Researcher: The target is a STAS domain-containing protein from Bacillaceae: MNGIEKFAIFLIRNAESISKEIVEYNLGKLEIELPGEMIEKSITTNREFLEFVGNSLNSADEAVTEMFLQWHKKHLEKSQAESRQFSFEDISSLLKPYAETKLQLINMLAKTSIKQGLSAEEVIFVNNRTNYLLDLSITQSILERERLANETNVKNQKVITELSSPIVPIQNGIAVLPFIGEFDLHRSEHIMDRVLPRISNLKIQCLIIDFSGLVTIDNEVAGRIFHIHKALALLGVHTIFTGIRPDLATSIIAAGIDFTALETFGTVQQAILSMSLHSQRQLHMS

The starting design is a 65-residue minibinder: SRRERRARLASRALEYIAKALASGLGYAINDFIDFLFSDEVRDEDERRFLLDLFRRVSDQWLRNR

Predicted complex (target, then binder):
């Protein structure tokens, strides 16, 4: 049995006592007293890692990386907390002690392996393996946090889009679709894919589209409005537009759309009032 | 009882901080972050309090190298 094989057995057999030494040294530098239970939990965490290191010493480098990623991922997957984005300053402050904690562990293992009679090349191998696994642990932890934050952002954008385009029923067969914020490609696709089918299912005959909450106007807004208007007309839904400010009206005209062909009012209230007057004169909305 | 709640949160957070300072394992930091966003931590003021606790404890720990 070679020196590495003997050290692997020694490390696994003595993982708890070595971990007690490391943990008590590191936590002994705190100026506060810690309950014994906290110290024991820290020892358990360190012992499990040292047992993994020992079990890895007889494996090729190629196999060890995947073994560790699966072992490490189990710890990350036990986390059920929803991810929130951290600023770069928050993450960097959490990493501040990392180099010192790593150095203490590496120094302890180097001293231990020398005491066990490993050659200089064997000591280098053990330290290089341990350094690699610790660096892989921190980089994988950061990458997983970044992945969760990105998934949360995508989900939040979808929720914000749906909340920003609610269909508000007013009367039998009449509803309002308010536009709040931006009218970009994402919003246009959402309307075509999700909102229009709801209008048909709810048997809405007249839709008031209100732009009074629109914050930004890009060069393609007029085209998107016209496309939605045409789609509603094919569904047999009468459309009324409200809250068209001068900059939006200019964009519609610049796009070559006949602004006078659109039925418009200044406000949703004005559009509703106009429909009440038509009802009193026996007109019915289709 | 607000003072008692913050003392309880600090005591709970010290468990995660001690784990992070005792080992070089990256998931110990993720465990602390998961605690910050758990049901035990009520709002952003409490999260900022606990992040500041981590910074102060780790800065003191680094001074005692």
């Amino acid at each position: 049995m070679n020196g590495i094989e003997k050290f692997a057995i020694f490390l696994i057999r003595n993982a708890e006592s070595i971990s007690k030494e490391i943990v008590e040294y590191n936590l002994g530098k705190l100026e506060i007293e810690l309950p014994g239970e906290m110290i024991e939990k820290s020892i358990t965490t360190n012992r499990e890692f040292l047992e993994f290191v020992g079990n890895s010493l007889n494996s090729a480098d190629e196999a060890v990386t995947e073994m560790f990623l699966q072992w490490h991922k189990k710890h990350l997957e036990k986390s059920q907390a929803e991810s929130r984005q951290f600023s770069f300053e928050d993450i960097s402050s959490l990493l501040k002690p990392y180099a010192e904690t790593k150095l203490q562990l590496i120094n302890m293992l180097a001293k231990t392996s020398i005491k066990q009679g490993l050659s200089a090349e064997e000591v280098i191998f053990v330290n290089n393996r341990t350094n690699y696994l610790l660096d892989l642990s921190i980089t994988q932890s950061i990458l997983e946090r970044e992945r969760l934050a990105n998934e949360t952002n995508v989900k939040n954008q979808k929720v914000i889009t749906e909340l920003s385009s609610p269909i508000v029923p007013i009367q039998n067969g009449i509803a309002v679709l308010p536009f709040i914020g931006e009218f970009d490609l994402h919003r246009s696709e959402h309307i075509m894919d999700r909102v229009l089918p709801r209008i048909s299912n709810l048997k809405i005959q007249c839709l008031i589209i209100d732009f009074s909450g629109l914050v930004t106007i890009d060069n393609e807004v007029a085209g998107r409005i016209f496309h939605i208007h045409k789609a509603l007309a094919l569904l047999g839904v009468h459309t009324i537009f409200t809250g068209i400010r001068p900059d939006l009206a200019t964009s519609i005209i610049a796009a070559g759309i006949d602004f006078t062909a659109l039925e418009t009012f200044g406000t949703v209230q004005q559009a509703i009032l106009s429909m009440s007057l038509h009802s009193q004169r026996q007109l019915h909305m289709s | 009882s607000r003072r008692e709640r913050r003392a309880r949160l600090a005591s709970r957070a010290l468990e995660y901080i001690a784990k992070a300072l005792a080992s070089g394992l990256g998931y110990a930091i993720n465990d602390f972050i998961d605690f910050l966003f758990s049901d035990e931590v009520r709002d952003e003021d409490e999260r900022r309090f606990l992040l500041d606790l981590f910074r102060r404890v780790s800065d003191q720990w680094l001074r005692n190298r």

How does it sit on the target?

Modeller: Every structure and effect described here is a computed prediction, not a measurement. All three binder helices meet a largely helical surface. Helix 1 lies against the target's Leu27, Met38 and Lys41. Helix 2 reaches the target's Trp71, Phe86, Leu94 and Arg145, and helix 3 covers its Lys29, Leu30, Pro97 and Glu100.

Researcher: Take that design as the parent sequence. If it carried p.Gln60Glu, would binding get stronger?

Modeller: No, it is predicted to weaken. Binder Gln60, in helix 3, hydrogen-bonds to the backbone of target Lys29 and Glu31. Glutamate lacks the amide's donor group, loses those bonds and puts a negative charge beside target Glu31. Both effects probably contribute.

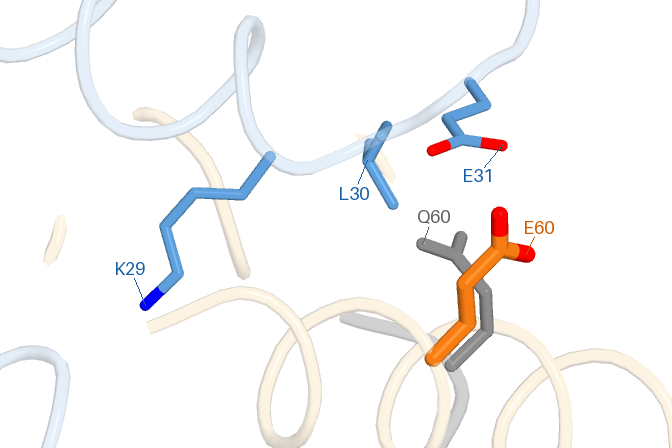
The p.Gln60Glu site, with the old side chain gray, the new one orange, and target Lys29, Leu30 and Glu31 blue. Only one of the repeated predictions is pictured each time, with dashes for its possible hydrogen bonds; only those that persist from model to model count as bonds in the text.

Researcher: What happens to binding in the p.Arg47Asn variant?

Modeller: It is expected to stay put. Binder Arg47, in helix 3, sits near the target's Arg84, another positive charge. Asparagine removes that pairing and only grazes the target, so the repulsion seems to cost little.

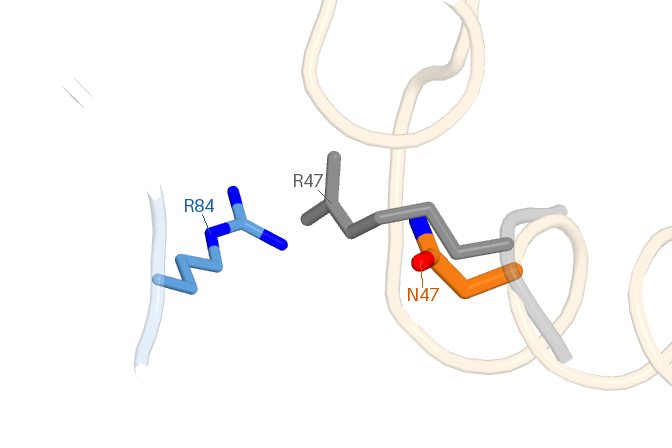
The p.Arg47Asn site with target Arg84.

Researcher: Is p.Ser38Ala enhancing, neutral or detrimental for affinity?

Modeller: Neutral, by prediction. This binder position lies in a loop, and neither serine nor alanine keeps a consistent contact with the target.

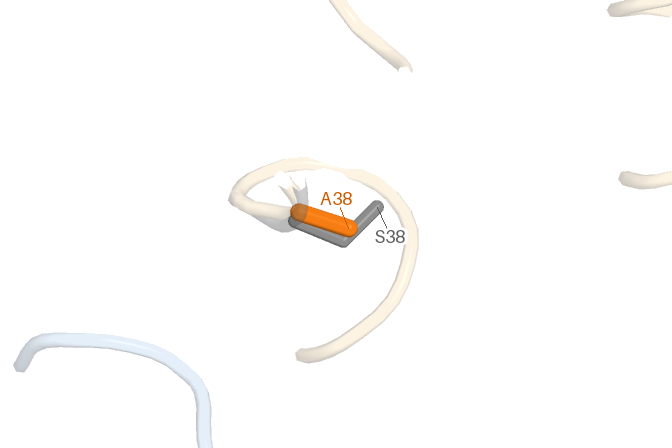
The p.Ser38Ala site, with no target residue near enough to draw.

Researcher: Does p.Ile33Gln make this a better binder?

Modeller: No, it is modelled as a worse one. Binder Ile33, in helix 2, nestles against target Phe86, Leu94 and Arg145. Glutamine keeps those neighbours and adds a hydrogen bond to the arginine, but a polar amide probably suits this greasy patch poorly. Helix 1 contacts also shift, and binder Glu15 loses its salt bridge to target Lys41.

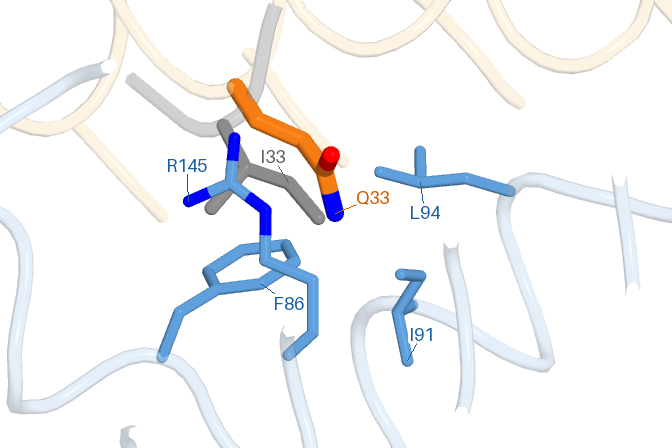
The p.Ile33Gln site with target Phe86, Ile91, Leu94 and Arg145.

Researcher: Is p.Gln60Arg a good or bad idea for binding?

Modeller: A bad idea; predicted binding drops. Arginine forms a salt bridge with target Glu31 but gives up glutamine's hydrogen bonds to the target backbone and its fit against target Leu30. Since both charges fare worse here, the neutral amide's fit appears to matter more than charge pairing.

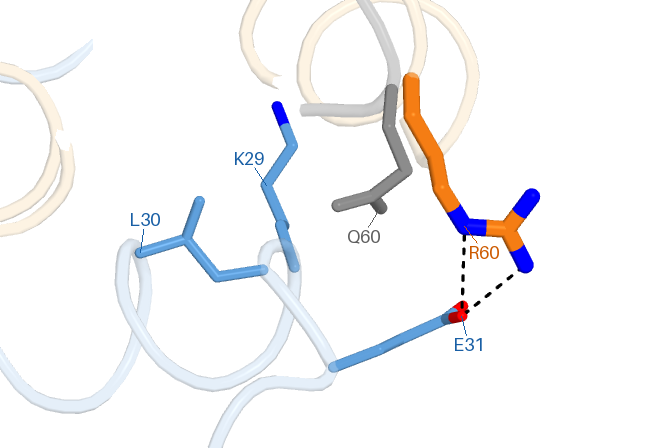
The p.Gln60Arg site with target Lys29, Leu30 and Glu31.

Researcher: Would binding get stronger with p.Arg65Asp?

Modeller: No, it is predicted to stay about the same. The binder's terminal residue loses its salt bridge to target Glu100 and merely brushes target Tyr25, while the backbone of binder Asn64 gains a hydrogen bond to target Lys29. The bridge may be worth little, or the new bond may offset its loss.

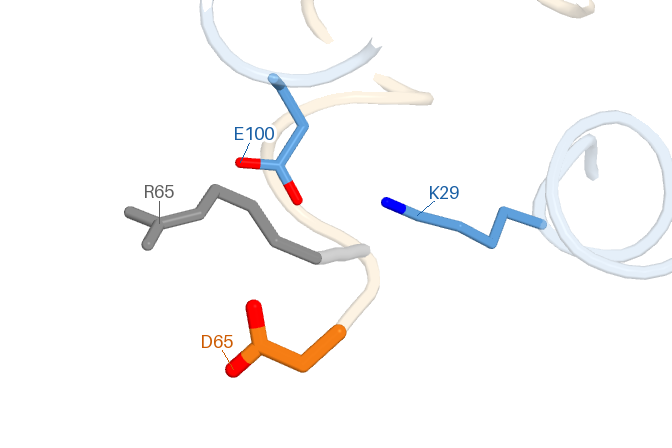
The p.Arg65Asp site with target Lys29 and Glu100.

Researcher: What happens in the p.Glu15Asp variant?

Modeller: Computed binding hardly moves. Binder Glu15, in helix 1, touches target Met38 and forms a salt bridge with target Lys41. The shorter aspartate manages both, which may be why it is tolerated.

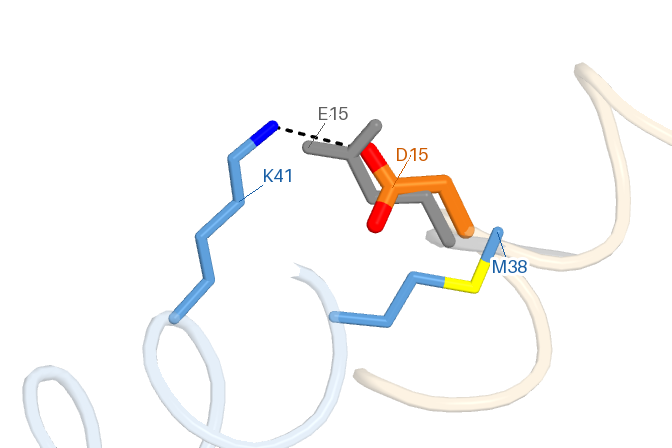
The p.Glu15Asp site with target Met38 and Lys41.

Researcher: How would you classify p.Leu25Ile?

Modeller: Neutral for predicted affinity. Binder Leu25, in the loop after helix 1, rests on target Phe49, and isoleucine also reaches target Thr45 and Asn46. Helix 1 gains some contacts and loses others, including the salt bridge to target Lys41, so the changes may cancel.

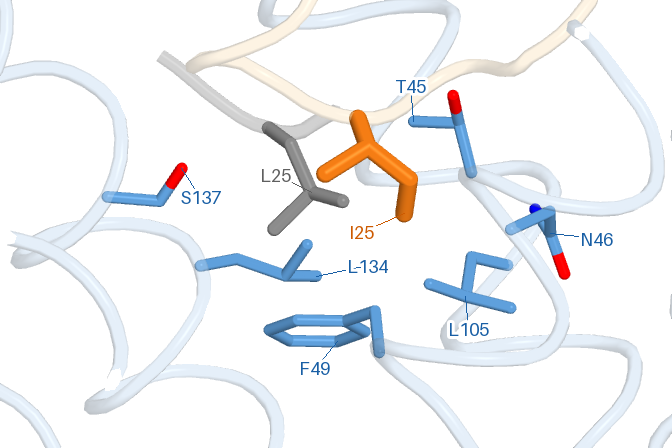
The p.Leu25Ile site with target residues including Thr45, Asn46 and Phe49.

Researcher: Does p.Arg47Gln make a better binder?

Modeller: No, it is predicted to be much the same. Glutamine removes the positive charge near target Arg84 and makes no lasting contact. Together with the asparagine variant, this suggests the position contributes little.

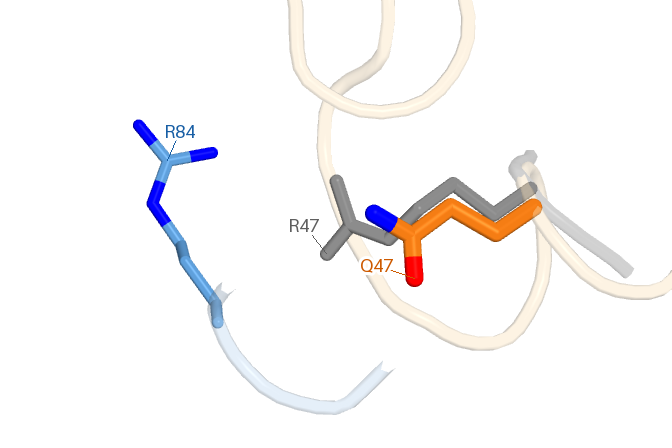
The p.Arg47Gln site with target Arg84.

Researcher: And p.Ser58Lys, good idea or bad?

Modeller: Bad; predicted binding drops sharply. The binder's small Ser58, in helix 3, sits against target Pro97. A long, charged lysine may not fit there, but the variant cannot be placed reliably on the target, so there are no new contacts to confirm that.

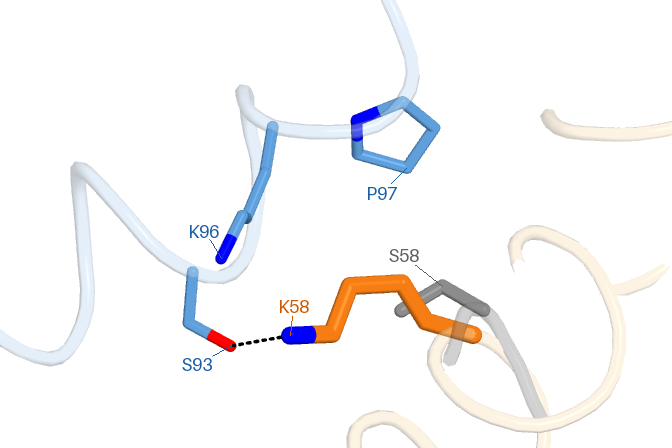
The p.Ser58Lys site with target Ser93, Lys96 and Pro97.

Researcher: If the still unchanged parent sequence carried p.Ala22Thr, would binding get stronger?

Modeller: Yes, it is predicted to strengthen. Threonine keeps this helix 1 position against target Val23 and Leu27, while its backbone hydrogen bond switches from target Asn26 to Asn46. The backbones of binder Lys19 and Leu21 gain bonds to target Ser42 and Thr101, respectively. The larger side chain may seat the helix more snugly. This variant becomes the parent sequence.

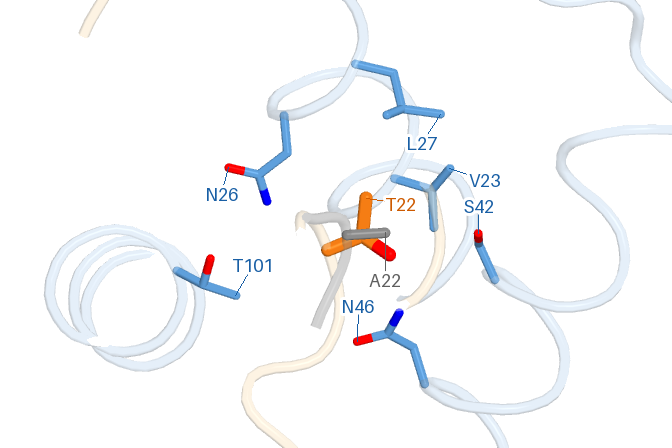
The p.Ala22Thr site with target residues including Val23, Asn26, Leu27 and Asn46.

Researcher: What happens when p.Glu15Phe is added?

Modeller: Binding is expected to go down. The ring lies against target Glu37, Met38 and Lys41 but cannot form the salt bridge that glutamate and aspartate share. An acid probably suits this charged surface better, although p.Leu25Ile loses the same bridge without a net cost. Binder Gln60 also loses its bond to the backbone of target Glu31, which may contribute.

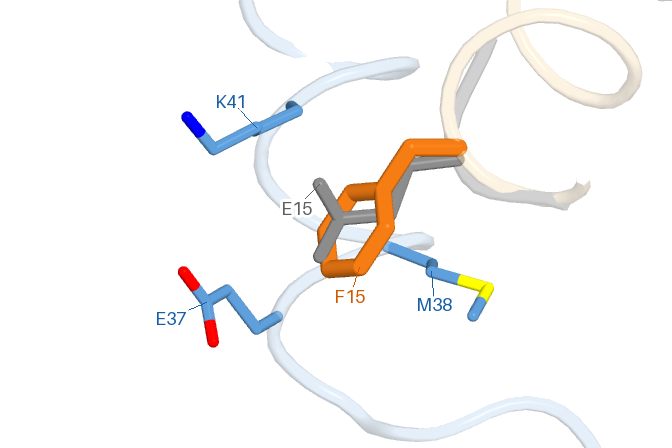
The p.Glu15Phe site with target Glu37, Met38 and Lys41.

Researcher: Is p.Asp31Asn enhancing, neutral or detrimental?

Modeller: Enhancing, by prediction. Binder Asp31, in helix 2, only skims target His75. Asparagine hydrogen-bonds to the backbone of target His75 and Glu77 and settles against target Leu76, while binder Tyr16 gains a bond to that same glutamate. The likely reason is that an amide can donate hydrogen bonds and avoids repelling a nearby acid. The mutation joins p.Ala22Thr in the parent sequence.

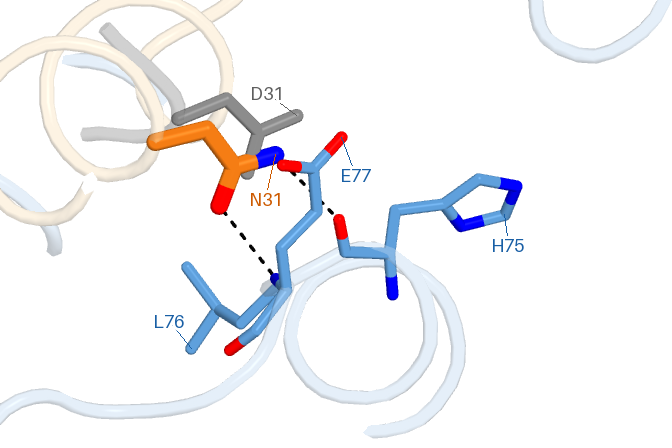
The p.Asp31Asn site with target His75, Leu76 and Glu77.

Researcher: Does p.Ala20Ile make that a better binder?

Modeller: Yes, it is predicted to. Binder Ala20, in helix 1, has just a glancing contact with target Thr101, and isoleucine adds equally faint ones with target Leu94 and Pro97. Extra hydrophobic bulk might help, but the contacts do not explain the gain, and binder Leu36 and Leu51 even lose some. The parent sequence takes this mutation too.

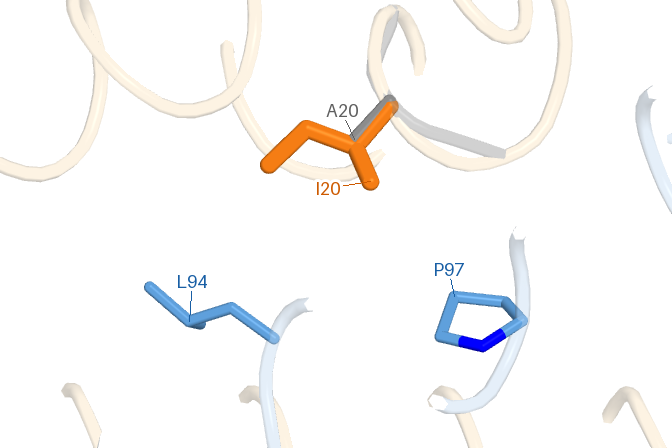
The p.Ala20Ile site with target Leu94 and Pro97.

Researcher: Is p.Tyr27Asp a good or bad idea?

Modeller: A bad idea; modelled binding falls. Binder Tyr27, in helix 2, spreads across target Trp71, His72, His75 and Leu76. Aspartate keeps only the leucine, and its backbone hydrogen bond moves from target His72 to Ser141. Binder Tyr16 also lets go of target Glu77. Losing the ring's broad surface is the likely cost, and tyrosine stays.

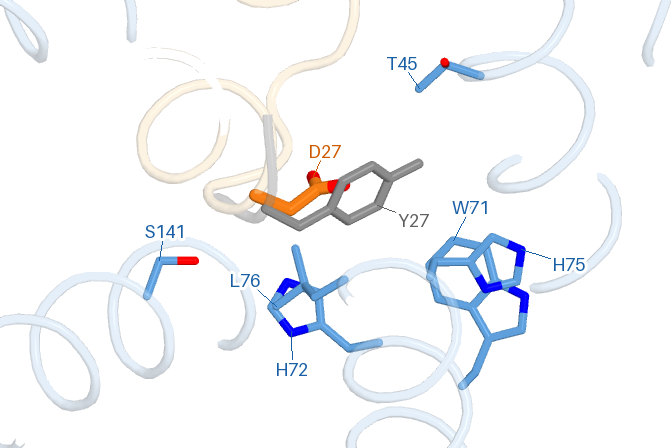
The p.Tyr27Asp site with target residues including Trp71, His72, His75, Leu76 and Ser141.

Researcher: Which design ranks best overall?

Modeller: The one carrying p.Ala20Ile, p.Ala22Thr and p.Asp31Asn, predicted to bind far better than the start: SRRERRARLASRALEYIAKILTSGLGYAINNFIDFLFSDEVRDEDERRFLLDLFRRVSDQWLRNR

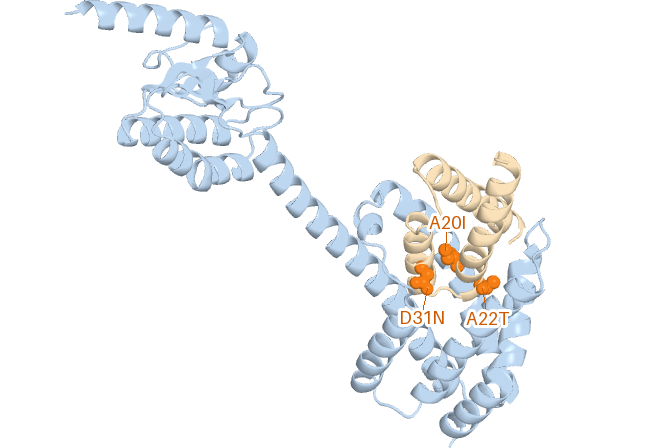
The whole final complex, with the target pale blue, the binder pale orange and the side chains that differ from the start as orange spheres.

Researcher: What does this target want from a binder?

Modeller: On binder helix 2, the predictions favor an aromatic ring at position 27 against target Trp71 and His72, and a hydrophobic side chain at 33 against target Phe86 and Leu94. They favor neutral amides at binder positions 31 and 60, where the target offers its backbone for hydrogen bonding. On helix 1, they prefer isoleucine at 20 and threonine at 22 to alanine, and either acid at 15 to phenylalanine.

Binder Asn30 and Asp34 also engage target Arg145, and binder Trp61 lies between target Leu30 and Pro97, though no variant tests them. Binder positions 25, 38, 47 and 65 tolerate the mutations tried. The predictions argue against a charge at binder position 60, glutamine at 33, aspartate at 27 and, most strongly, lysine in place of the small serine at 58.